Student: What is the target?

Tutor: RPABC3, a subunit shared by RNA polymerases I, II and III, here from an unclassified Amoebophrya. The site is a surface of strands and loops bordered by helix.

Student: Here is the target sequence: MPAAATSSSTNQTSAITEYGALMQPPNLLLEDVMTVSNVDHSRFDKVGRITLESQETSTKLEYDVYTELYPVEVGESLHIVMLKTLALGEKLESYAQHDKRVLGANIADKFGYVTYGTCYERSQKDGKTTVHISFGGLLMRATSEDTHLRGINLDDRVYCLVKKDDLVS

And the starting design, a 77-residue minibinder: MKKYRVQLDNGEEIDPDDIEVLEVKELDDDDSEEVLFSFKKDGYVYVQKLIVEDEDDDEVYLTVDGEEYTRIPLKNN

In silico complex, binder last:
Amino acid sequence: MPAAATSSSTNQTSAITEYGALMQPPNLLLEDVMTVSNVDHSRFDKVGRITLESQETSTKLEYDVYTELYPVEVGESLHIVMLKTLALGEKLESYAQHDKRVLGANIADKFGYVTYGTCYERSQKDGKTTVHISFGGLLMRATSEDTHLRGINLDDRVYCLVKKDDLVS
Amino acid sequence: MKKYRVQLDNGEEIDPDDIEVLEVKELDDDDSEEVLFSFKKDGYVYVQKLIVEDEDDDEVYLTVDGEEYTRIPLKNN
């Protein structure tokens, strides 16, 4: 039973409460609205390596996206969320265990693009921290002030969730 | 000429009609290849890239680790 909170008042606000708990530290690793400054298809036709730059901080992502089915253009604003887990509780270990049936309140349903991967490199240079993450072979390189990437360490598993920002671009 | 099969870490094999091989690159002096592919499962399209040994078999198995992935909901309009 998800969450006790199914009862009362209710109608269904329990899923919303669960999403709120997932969207705070320590589970929330990064949340930012970022602008696409470049899309590079030189390596693959159907996967674009996109460059995302934060509107508020010095954070920059280089991120492989399956642009054939999730089109992205320079100038778009994307809402980027990185999380440790999609559910409060024990981690799941297989595709079937990551299904919405098990997660209950499925925060990923609010996002059109979901990746899950492993940080395989973390380094620091000139006051900036860089992390590298592999999402099943599609890669991300994230660079920022250390305070924005402190929660992502070598061998950590992380989700990156993407949706289009509905605000006027 | 090779046929690529996709098997999940739980032993399930994805229906060949639900698989698309997007690109295959032979790695230089290695006996291996880099395969970019997608498959459909449970209302999602998954995309992954694996490096596999380039053997003389007619079929190559792409074994997918459920601990890393990229996925997109199938909202085909």

Tutor: All structures and binding outcomes here are computed predictions, with nothing measured in an assay. Each variant is built on the best design so far, the incumbent, and compared with it.

Student: The first variant swaps S to W at position 38 and I to Y at position 72. Both strand residues touch target Y66, and I72 also meets target L69 and Y113. What happens to complex formation?

Tutor: It is predicted to be disfavoured. W38 only grazes target Y66, and Y72 loses it. The two rings may be too bulky here.

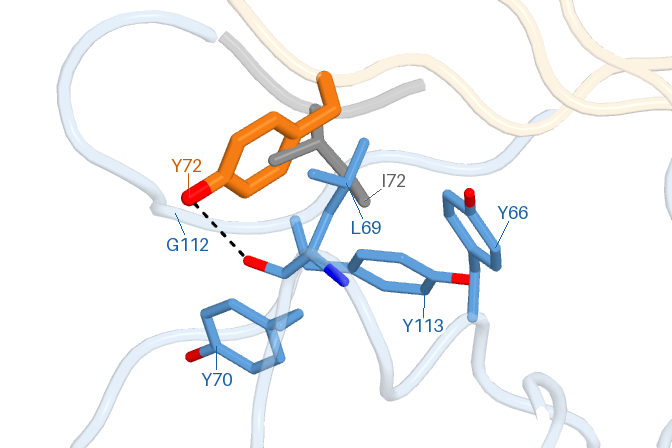
The swap I to Y at position 72 near target Y66, L69 and Y113, with the old side chain gray, the new orange and target residues blue. These views use one predicted model apiece and draw its polar contacts as dashes; some don't hold up in repeat predictions, and the text doesn't count them.

Student: Binder R71 pairs its backbone with target V114. Could R to F at position 71 boost predicted binding?

Tutor: No, it is predicted to reduce binding sharply, and no reliable complex emerges. Phenylalanine has the same backbone groups, so that pairing doesn't explain the result.

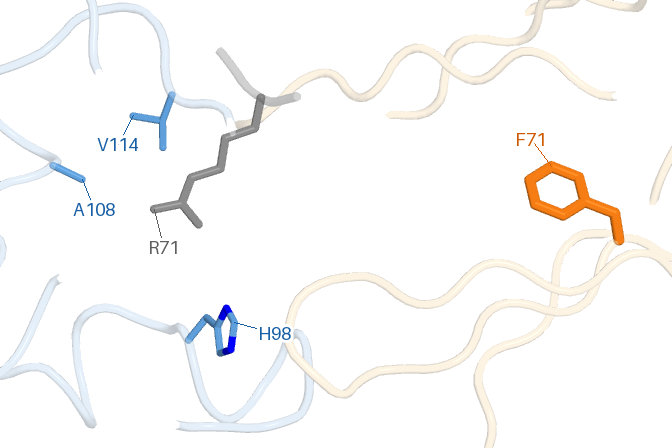
The swap R to F at position 71, overlaid on the incumbent's pose near target H98, A108 and V114.

Student: Strand residue Q48 hydrogen-bonds to target Y95. Is Q to Y at position 48 a gain, a loss or neutral?

Tutor: A predicted gain, making this the incumbent. Y48 gives up that bond and lies against target G136. Glycine has no side chain, so its exposed backbone probably suits a flat ring.

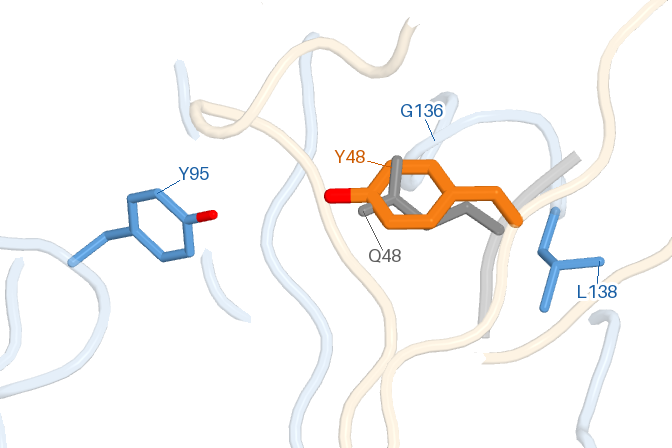
The swap Q to Y at position 48 near target Y95, G136 and L138.

Student: Good or bad: E to K at position 34 with Y to R at position 46? E34 forms a salt bridge with target R43 and touches F44, while Y46 rests on target Y95.

Tutor: Very bad, by prediction. K34 still touches target F44 but loses the bridge, and R46 finds no lasting partner. Either the charge reversal or the missing ring could be responsible.

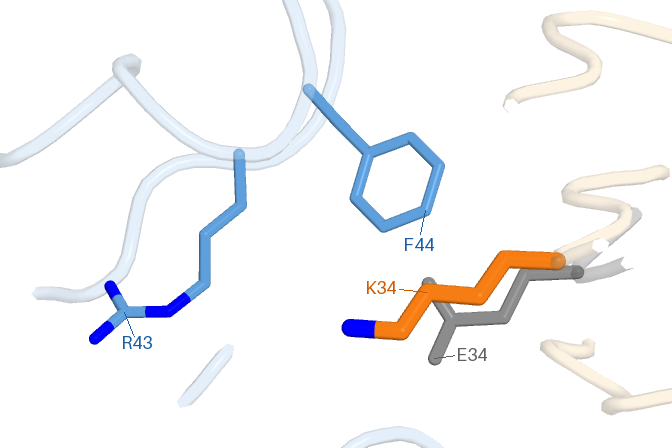
The swap E to K at position 34 near target R43 and F44.

Student: Binder L22 sits against target K46 and Y66. What follows from L to F at position 22, with Y to S at position 46, the ring on target Y95?

Tutor: Complex formation is predicted to suffer. F22 keeps leucine's partners, while S46 makes no stable contact. Both variants lacking binder Y46 fall behind, hinting that its ring matters, though neither isolates it.

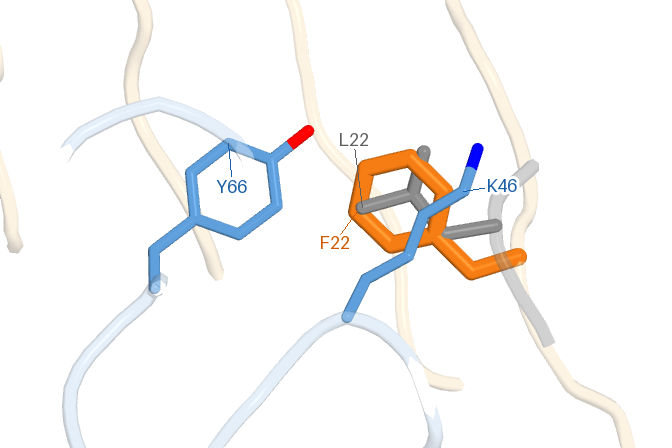
The swap L to F at position 22 near target K46 and Y66.

Student: Could L to F at position 36 and E to D at position 67 strengthen modelled binding? L36 touches target F44 and V47, and loop residue E67 forms a salt bridge with target R157.

Tutor: No, binding is expected to weaken. D67 keeps the bridge and F36 adds target L138, but binder L22 and E23 lose contacts. Perhaps the larger ring nudges the neighbouring strand.

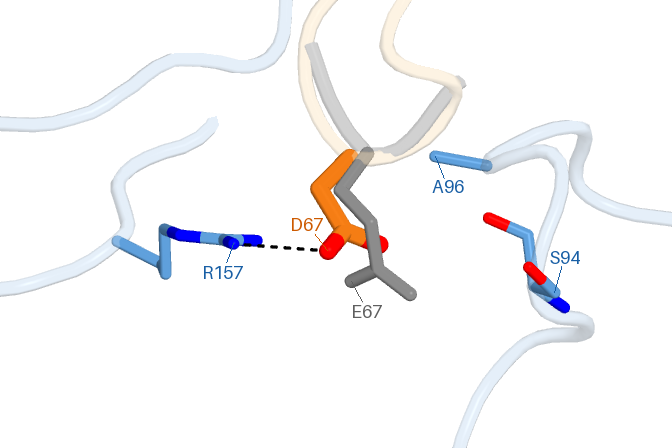
The swap E to D at position 67 near target S94, A96 and R157.

Student: Strand residue E23 touches target F44 and D45 and hydrogen-bonds to the backbone of D45 and K46. How would you label E to Y at position 23, with I to M at position 72, beside target Y66, L69 and Y113?

Tutor: A predicted loss. M72 keeps those partners, but Y23 retains only target F44, and binder K25 lets go of target R43 and F44. The damage may lie along that loop.

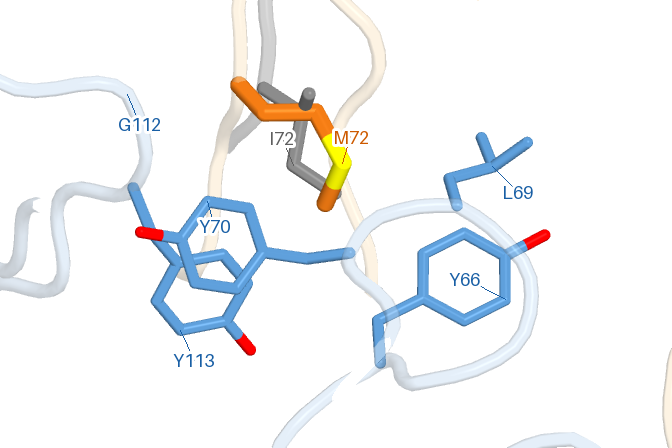
The swap I to M at position 72 near target Y66, L69 and Y113.

Student: E23 also sits near the like charge of target D45. Is E to V at position 23 alone good or bad?

Tutor: Very bad in the prediction. V23 touches only target F44, and binder K25 loses that ring. Valine's side chain cannot hydrogen-bond, which apparently outweighs any relief from repulsion.

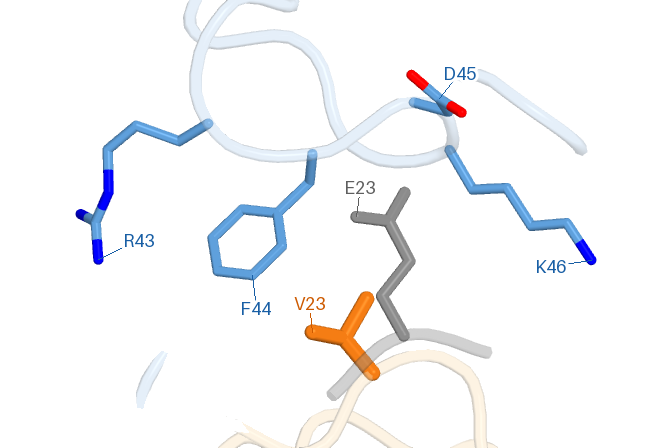
The swap E to V at position 23 near target R43, F44, D45 and K46.

Student: What about E to P at position 23, on that same loop, with T to E at position 70? Strand residue T70 nestles against target Y113, T115 and L138.

Tutor: Complex formation is predicted to be strongly disfavoured, with no dependable pose. Proline may distort its strand, or glutamate may bring charge into a snug, largely nonpolar spot.

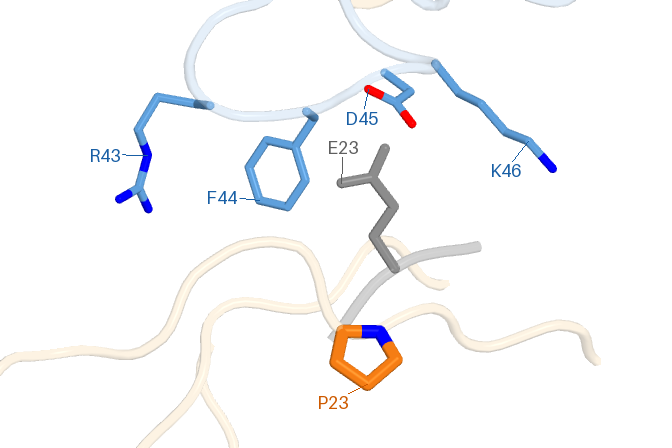
The swap E to P at position 23, overlaid on the incumbent's pose near target F44, D45 and K46.

Student: Could E to R at position 23 boost predicted binding, reversing the charge beside target D45?

Tutor: No, the computed binding is weaker. R23 forms no salt bridge with target D45. It bonds to the backbone of target R43, while binder K25 loses that bond and its contact with target F44. Glutamate seems to fit best alongside K25.

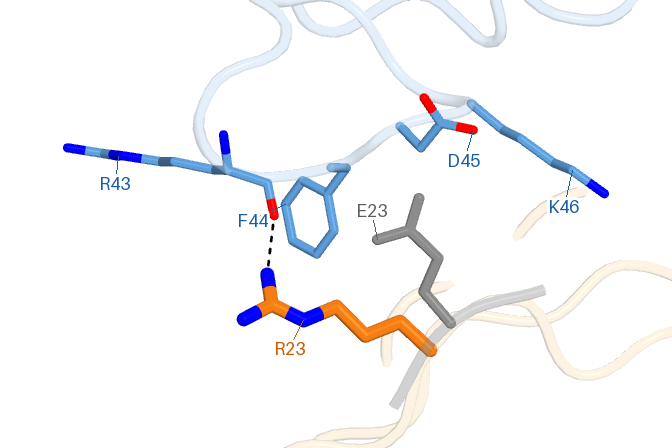
The swap E to R at position 23 near target R43, F44 and D45.

Student: Gain, loss or neutral: E to Q at position 67 with Y to M at position 69? E67 bridges to target R157, and Y69 lies against target Y116, pairing backbones with it.

Tutor: Neutral, by prediction, so the incumbent stays. Q67 hydrogen-bonds to target R157 and the backbone of E93. M69 preserves the pairing and touches target H98 and Y116. These contacts may offset the lost bridge.

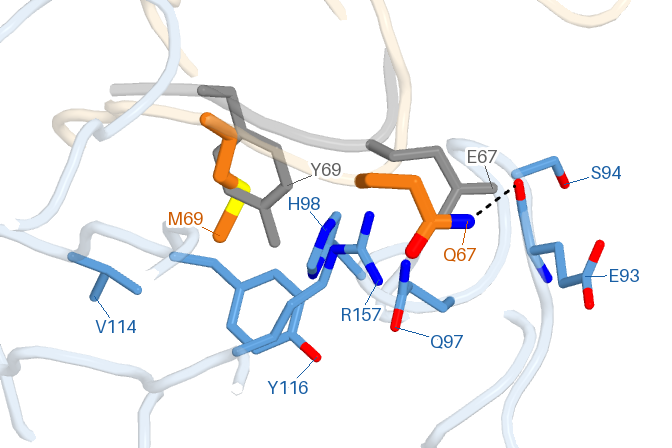
The swaps Y to M at position 69 and E to Q at position 67 near target E93, H98, Y116 and R157.

Student: Y48 covers target G136, and loop residue E68 touches target G117 and hydrogen-bonds to T118 and the G136 backbone. Good or bad: Y to F at position 48 with E to D at position 68?

Tutor: Bad, the predictions say. F48 still covers target G136, but D68 loses its bond there, despite gaining a salt bridge with target R157. Shorter reach may be the cost, though the missing tyrosine hydroxyl could also matter.

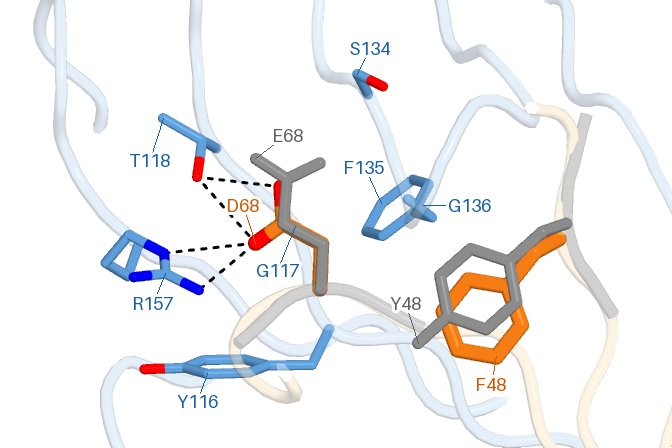
The swaps E to D at position 68 and Y to F at position 48 near target T118, G136 and R157.

Student: Strand residue K49 touches target F44 and G137 and pairs backbones with G136. What comes of K to R at position 49, with I to F at position 72, against target Y66, L69 and Y113?

Tutor: Complex formation is predicted to be much less favourable. Both keep their partners, but R49 lies near the like charge of target R43, and binder K25 loses target F44. Repulsion or crowding is possible; the contacts don't settle it.

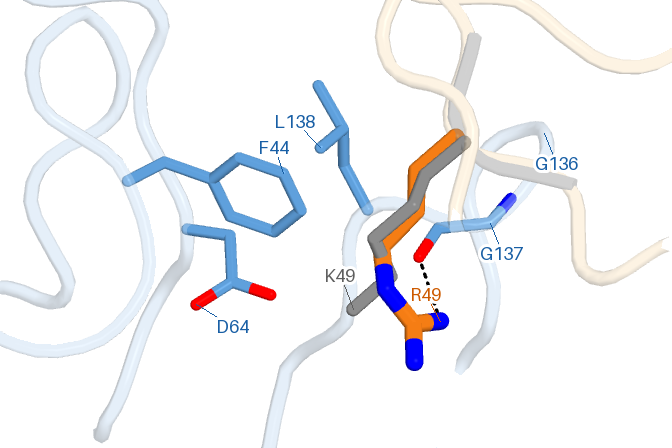
The swap K to R at position 49 near target F44, G136 and G137.

Student: Could T to S at position 70 and I to V at position 72 boost modelled binding? Both touch target Y113, with T70 also meeting target T115 and L138, and I72 target Y66 and L69.

Tutor: Yes, they are predicted to, and this becomes the incumbent. S70 gives up target T115 and L138 but hydrogen-bonds to the F135 backbone. V72 keeps isoleucine's partners, and binder S38 and V45 now reach target Y66. Smaller side chains may let the surfaces settle closer, though neither swap earns the credit alone.

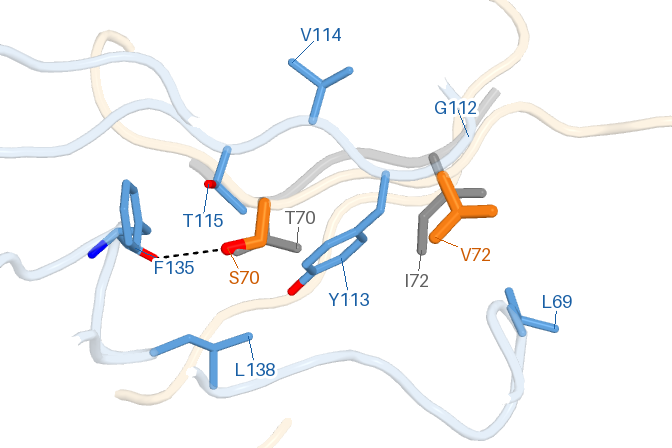
The swaps T to S at position 70 and I to V at position 72 near target L69, Y113, T115 and F135.

Student: How would you label V to W at position 47 with S to E at position 70? Binder V47 touches target Y66 and L138, and S70 touches target Y113 and bonds to F135.

Tutor: A large predicted loss. W47 keeps valine's partners, and E70 trades the bond to target F135 for one to Y113. Binder S38 and V45 come off target Y66, suggesting that the added bulk props the surfaces apart.

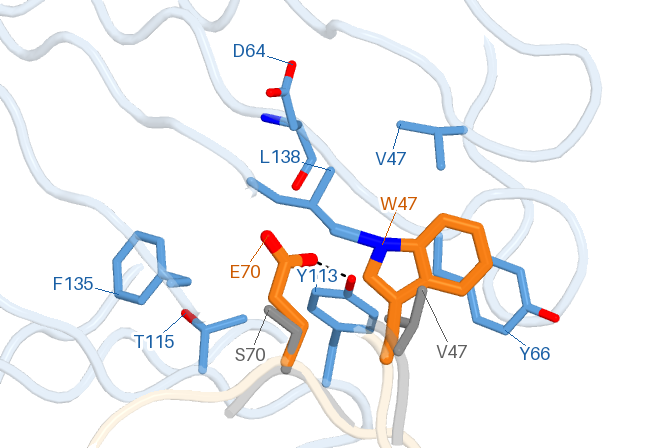
The swaps S to E at position 70 and V to W at position 47 near target Y66, Y113, F135 and L138.

Student: Good or bad: E to W at position 68 with Y to P at position 69? E68 bonds to target T118 and G136, while Y69 touches target R101, V114 and Y116 and pairs backbones with Y116.

Tutor: Predicted to be very bad. The binder shifts, and both new residues merely brush the target. Proline lacks the backbone NH used in strand pairing, and tryptophan cannot mimic a carboxylate, so both anchors probably fail.

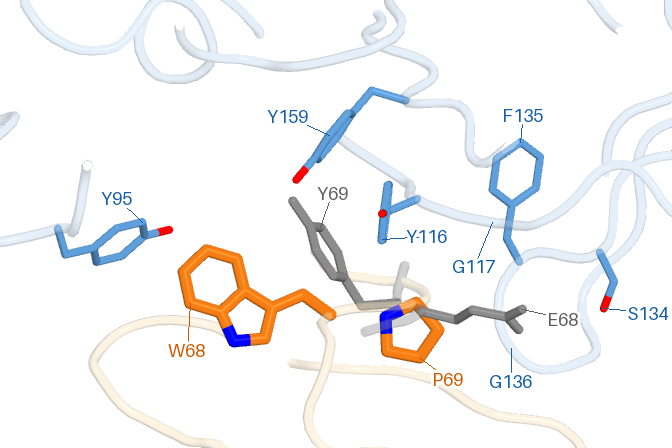
The swaps Y to P at position 69 and E to W at position 68 near target Y116, G117 and G136.

Student: What does K to R at position 49 do alone? K49 still meets target F44, G136 and G137, near R43.

Tutor: It is predicted to leave complex formation about unchanged, so the incumbent stays. R49 keeps lysine's packing and pairing and adds a bond to the backbone of target G137. That casts suspicion on F72 in the earlier pair, although the background differs.

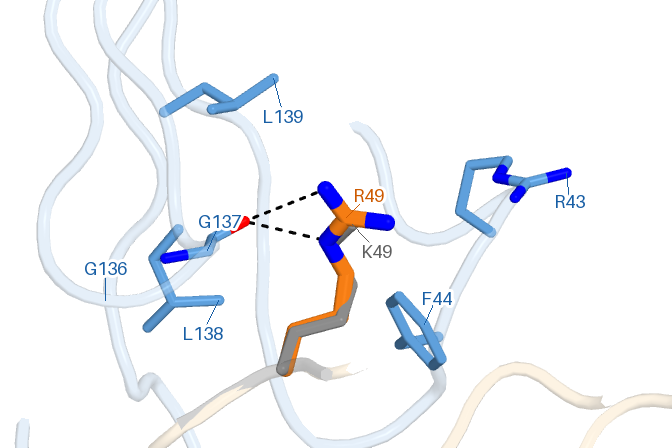
The swap K to R at position 49 near target R43, F44, G136 and G137.

Student: Which design is best overall?

Tutor: The one carrying Q to Y at position 48, T to S at position 70 and I to V at position 72. It has a confidently modelled interface and is predicted to bind far better than the start: MKKYRVQLDNGEEIDPDDIEVLEVKELDDDDSEEVLFSFKKDGYVYVYKLIVEDEDDDEVYLTVDGEEYSRVPLKNN

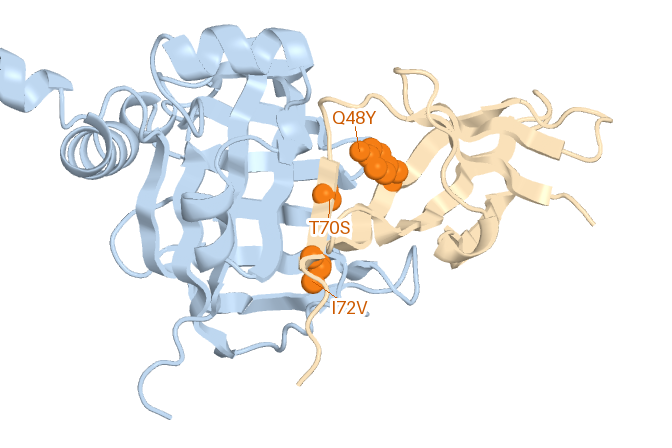
The final complex, with the target pale blue, the binder pale orange and the side chains that differ from the start as orange spheres.

Student: So what does this target want from a binder?

Tutor: The predictions favor backbone pairing from binder positions 69 and 71 to target Y116 and V114, and from 49 to target G136. They favor small side chains underneath: serine at 70 and valine at 47 and 72, facing the patch around target Y66, Y113 and L138. Tyrosine suits 48, over target G136, and probably 46.

On the flanks, they favor glutamate at 23 beside target F44, at 34 by target R43 and at 68 by target T118, along with arginine at 71. Position 49 accepts lysine or arginine, and glutamine at 67 with methionine at 69 is tolerated.

They disfavor replacing E23 and putting phenylalanine at 71. On the weaker evidence of paired swaps, avoid large rings at 36, 38, 47 and 72, glutamate at 70, and proline in the contacting strands.